# Designing a minibinder against bacterial coproporphyrinogen III oxidase

Target sequence: MRGIERGGQGWRVTTDDGTALEADRVIVTTEAHAAGRLLRYVDPALAALLGEIAYASSATISVGYRRGDVPHALDGFGFVVPRSEGRTVLACTFSSVKYPGRAPAGRVLLRCFVGGALNEGALDSDDATLIATARAELREALGVTAEPLLTRVHRWPKAMPQYHVGHLGRVGAIERCAAALPGLHLAGGAYRGVGIADCVRSGEAAAERALGGSPPPSDRLDGAELP

Starting binder: SNYYFISDEEIEEQIEEIADLDEDSEEELAEFIESTDPLYIESVKQFLGPEYFAESEDYSDEAEELKNRVMRKSHRLLAFYYENN

All structures and outcomes here are computed predictions, not measurements.

## Candidate 1

Y4W, I6F and A79K are predicted to bind worse than the starting binder, our working design. In the original, binder Tyr4 and Ile6 lie in a strand whose backbone hydrogen-bonds to target Phe77, Gly78 and Val80, while binder Ala79 has no steady partner. Larger rings might crowd this pairing, but the candidate cannot be placed reliably, so the cause is uncertain.

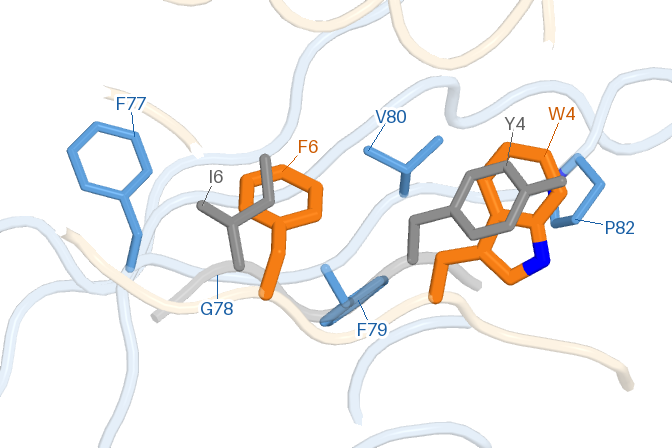
I6F and Y4W near target Phe77, Gly78, Val80 and Pro82, with old side chains gray, new ones orange and target residues blue. Dashes in these pictures mark polar contacts in a single prediction; only those that persist from model to model count as bonds in the text.

## Candidate 2

With Y4I, N68W and H75L, the binder is expected to grip about as well as before. Binder Ile4 retains the backbone bond to target Val80 and the contact with Pro82, suggesting that a ring is unnecessary here. Binder Trp68 settles against target Gly195, and position 75 trades target Tyr163 and Val194 for Met160 and Pro161. None is kept.

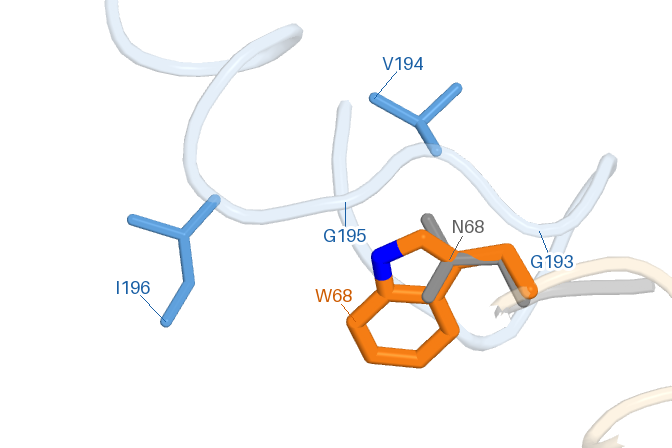
N68W near target Val194 and Gly195, with the old binder laid onto the new pose.

## Candidate 3

E55A, R76K and E83D leave the modelled binder about equally sticky. Binder position 55 loses its salt bridge to target Arg102 and its contact with Tyr99, so these appear dispensable. Binder Lys76 only grazes the target, and Asp83 rests against target Val165. The working design stands.

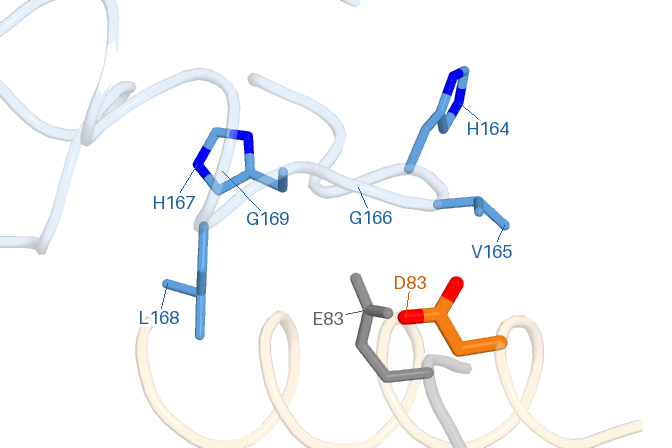
E83D near target His164 and Val165.

## Candidate 4

The predicted effect of H75W, R76D and E83H is strongly unfavorable, and they are dropped. Binder His75 originally lies against target Tyr163 and Val194, whereas binder positions 76 and 83 contribute little contact. Added bulk or altered charge could be responsible, but no dependable pose emerges to distinguish them.

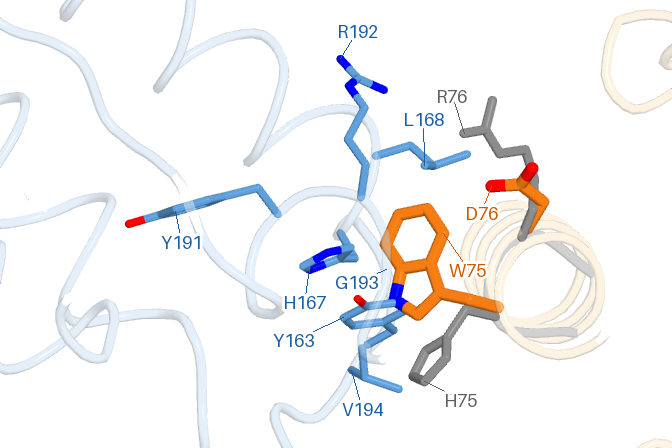
H75W and R76D near target Tyr163, Arg192 and Val194, with the variant laid onto the earlier design's pose.

## Candidate 5

After L39S and E55Q, predicted binding rises sharply, and this becomes the working design. Binder Leu39 formerly touched target Val80; the smaller serine nestles against Pro82 and Arg83 and hydrogen-bonds to the backbone of Val81 and Arg83. Binder Asp37 and Pro38 also gain contacts, suggesting that the helix now seats better against this loop. Binder Gln55 gives up the salt bridge to target Arg102. Neither substitution is tested alone.

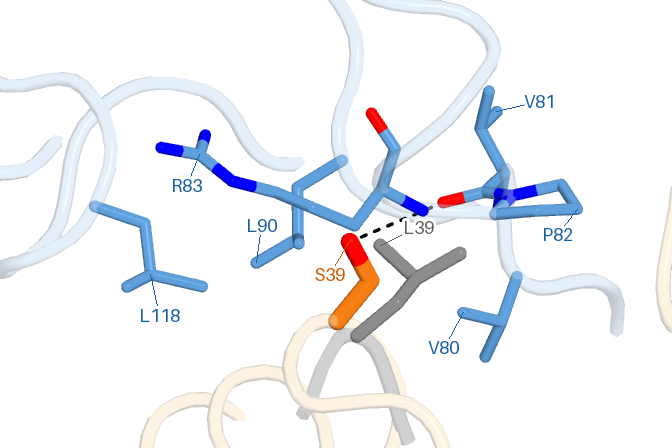
L39S near target Val81, Pro82 and Arg83, with the old binder laid onto the new pose.

## Candidate 6

F5E, I6M and Y59G are computed to be far worse than the working design and are discarded. Binder Phe5 sits among target His72, Phe79, Ala141 and Leu142. Glutamate hydrogen-bonds to His72 but abandons the nonpolar contacts and brings a negative charge near target Asp75, a plausible penalty. Binder Met6 preserves the strand pairing, and Gly59 loses only a glancing contact.

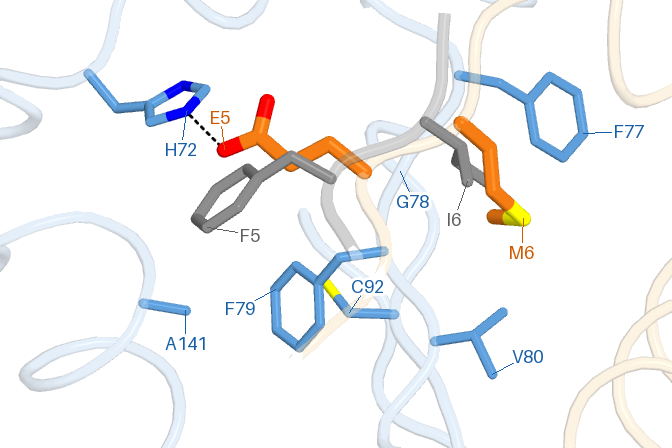
I6M and F5E near target His72, Phe77, Phe79 and Ala141.

## Candidate 7

With Y3M, I11Y and E51A, the modelled grip is much weaker, so none is retained. Binder Met3 keeps most of tyrosine's neighbors but loses the hydrogen bond to target Glu137. Binder Ala51 forfeits a salt bridge to target Arg111 and a hydrogen bond to Thr60, while binder Tyr11 still meets target Phe77. The pose shifts, and either polar loss could contribute.

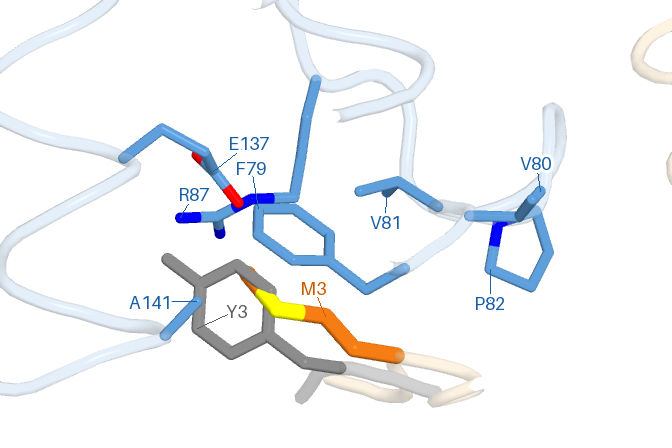
Y3M near target Phe79, Val81, Glu137 and Ala141.

## Candidate 8

I6V and P38D make the binder less sticky in the prediction and are set aside. Binder Val6 keeps its backbone bonds but no longer reaches the side of target Val80. Binder Asp38 scarcely meets target Arg83, against which proline rested, despite their opposite charges. The pose shifts, and neighboring binder residues lose hydrogen bonds to that loop.

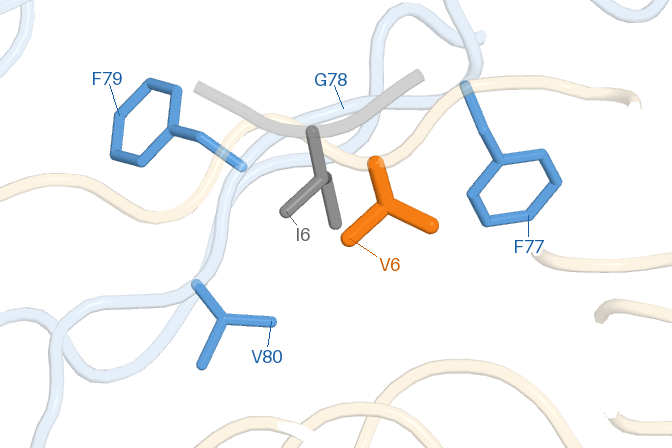
I6V near target Phe77, Gly78 and Val80.

## Candidate 9

The computed effect of I6V with Y81W is neutral, leaving the working design unchanged. Binder Val6 again loses contact with target Val80, while binder Trp81 reaches target Arg83 and Leu118, where tyrosine had no lasting contact. Either both changes matter little, or the larger ring offsets the smaller valine.

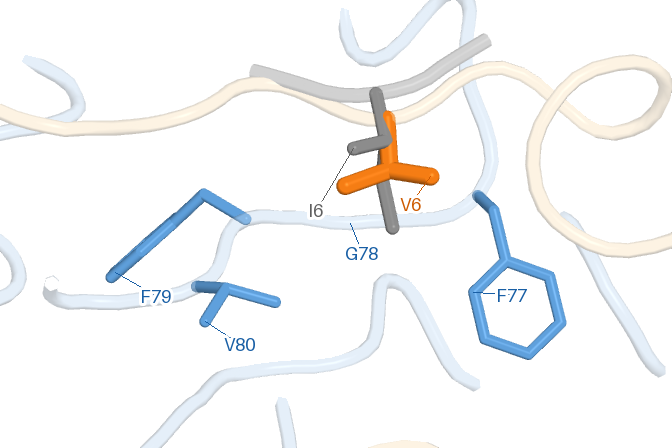
I6V beside target residues Phe77 through Val80.

## Candidate 10

After Y3R, Y59V and N68K, predicted binding falls steeply, and the candidate is rejected. Binder Tyr3 had covered target Phe79, Val81 and Ala141 while bonding to Glu137, and binder Asn68 had bonded to target Asp198; binder Tyr59 was marginal. Positive charges might seem suited to these acidic partners, but the model finds no convincing arrangement, leaving the cause unresolved.

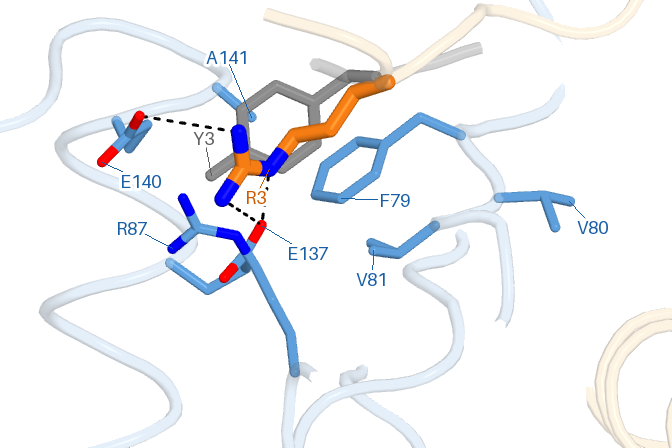
Y3R near target Phe79, Val81, Glu137 and Glu140.

## Candidate 11

F5W, H75Q and Y81W are predicted to be better, and all three enter the working design. Binder Trp5 offers a larger ring to the same four target residues as phenylalanine. Where binder His75 simply leaned on target Tyr163, glutamine's amide hydrogen-bonds to the backbone of Pro161 and Tyr163. Binder Trp81 again reaches target Arg83 and Leu118. Each is a plausible contributor, but none is isolated.

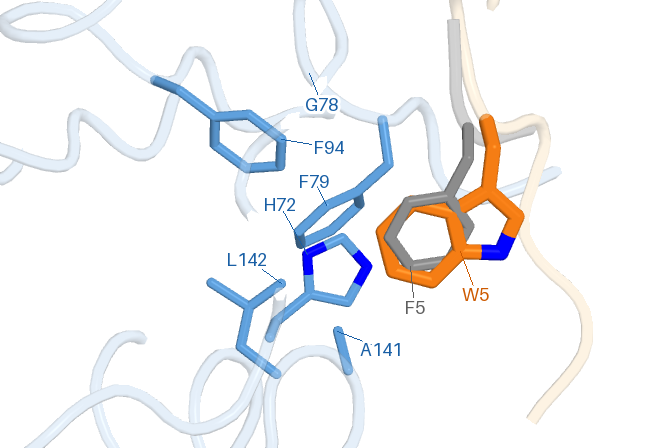
F5W near target His72, Phe79, Ala141 and Leu142.

## Candidate 12

With D37E and S43Y, the binder is expected to hold the target far less well, and both are dropped. Binder Glu37 keeps aspartate's bond to the backbone of target Arg83. Binder Tyr43 extends to target Ala91, Thr93 and Phe113, beyond serine's contacts with Val80 and Leu90. However, binder Pro38 and Ser39 no longer nestle against target Arg83, so the extra bulk may unseat the helix.

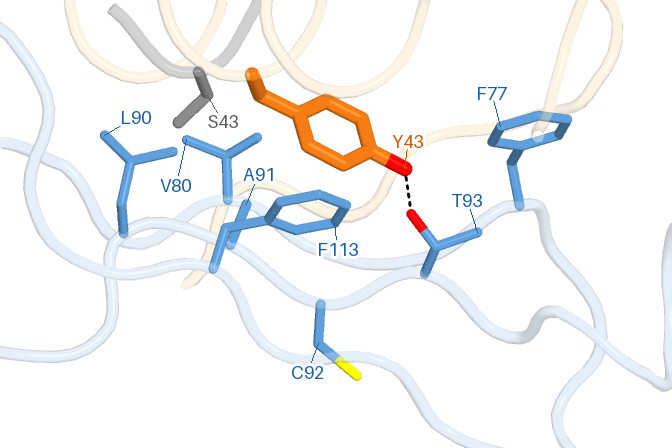
S43Y near target Val80, Ala91, Thr93 and Phe113.

## Candidate 13

D37E and I41F render the modelled binder much less sticky and are not kept. Binder position 41 has no steady partner before or after. Binder Glu37 still bonds to target Arg83, but binder Ser39 and Glu42 lose contacts. Both candidates carrying D37E fare badly, which casts suspicion on the longer side chain without proving it responsible.

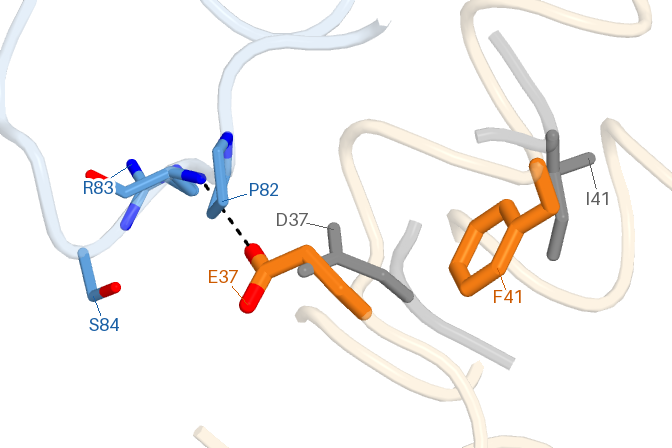
D37E and I41F near target Pro82, Arg83 and Ser84.

## Candidate 14

Y4L and M71L have a neutral predicted effect, so the working design stays. Binder Leu4 reproduces tyrosine's contacts with target Val80 and Pro82, including the backbone bond, which needs no particular side chain. Binder Leu71 gives up methionine's contact with target Met160 at little apparent cost.

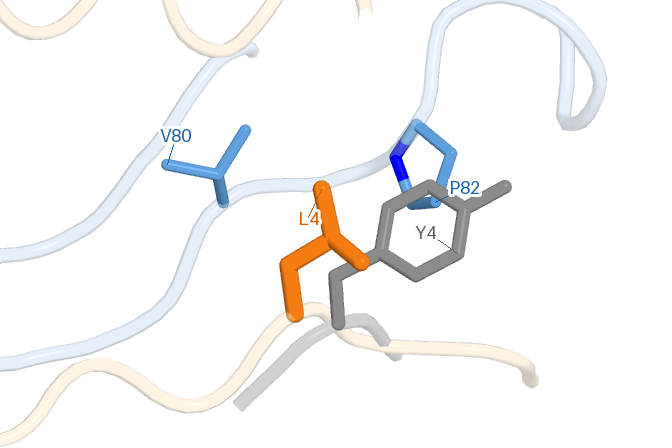
Y4L near target Val80 and Pro82.

## Candidate 15

After E26D and S39A, computed binding moves neither up nor down, and neither is adopted. Binder position 26 remains without a steady partner. Binder Ala39 still touches target Arg83 but lacks serine's hydrogen bond, suggesting that small size matters more here than the hydroxyl.

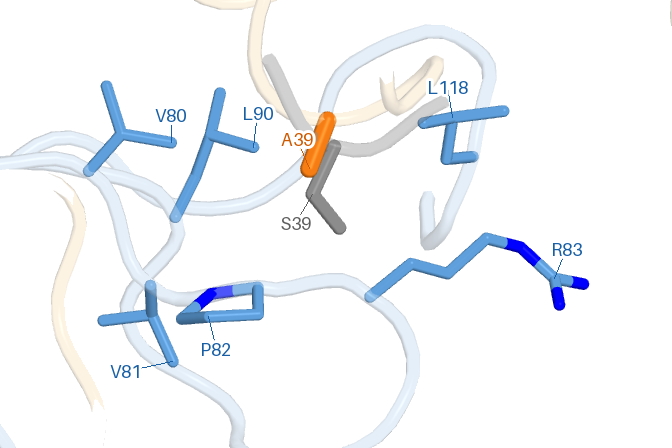
S39A near target Val81, Pro82 and Arg83.

## Candidate 16

I6V, P38D and S74T are predicted to be far worse than the working design and are discarded. Binder Val6 keeps its backbone bonds but loses side-chain contact with target Phe77, Phe79 and Val80. Binder Asp38 loses proline's contacts with target Arg83 and Leu118, while binder position 74 stays unengaged. Since I6V also appears in a neutral candidate, P38D is the likelier liability, though it is never tested alone.

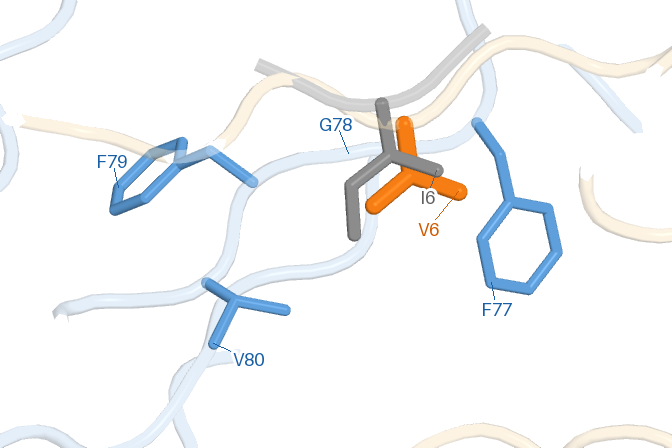
I6V near target Phe77, Phe79 and Val80.

## What the target favors

The best design is candidate 11, carrying F5W, L39S, E55Q, H75Q and Y81W. It is predicted to bind far better than the start, with a confidently modelled interface.

Final binder: SNYYWISDEEIEEQIEEIADLDEDSEEELAEFIESTDPSYIESVKQFLGPEYFAQSEDYSDEAEELKNRVMRKSQRLLAFWYENN

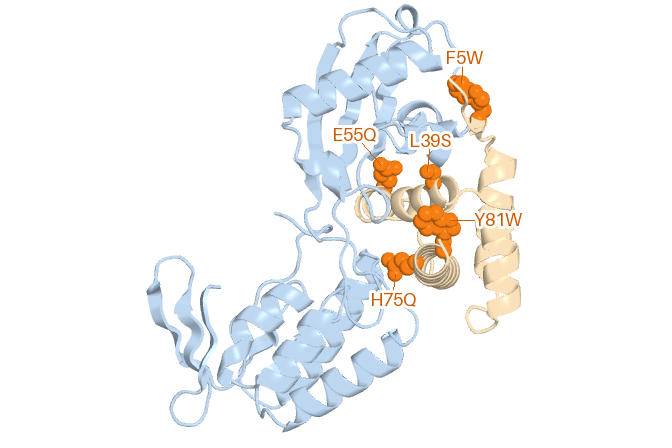
The final complex, with the target pale blue, the binder pale orange and side chains that differ from the start as orange spheres.

The predictions favor a binder strand paired with target Phe77 through Val80. Around that pairing, they favor tyrosine at binder position 3 to combine nonpolar contact with a bond to target Glu137, an aromatic ring at 5, and isoleucine at 6. Position 4 tolerates leucine or isoleucine.

Against the target's Val81 to Arg83 loop, they favor a compact binder surface: Asp37, Pro38 and serine or alanine at 39, with a small Ser43 nearby. Binder Phe47 covers target Phe77, Val80 and Phe113, and binder Glu51 pairs with target Arg111. In the last helix, the best design uses Gln75 to bond to the target backbone and Trp81 to reach target Arg83 and Leu118.

The changes to avoid, all inferred from combined substitutions, are charges at binder positions 3, 5 or 38, a longer side chain at 37, and large rings at 6, 43 or 75. New contacts do not guarantee better predicted binding, particularly when they come at the expense of those around target Arg83.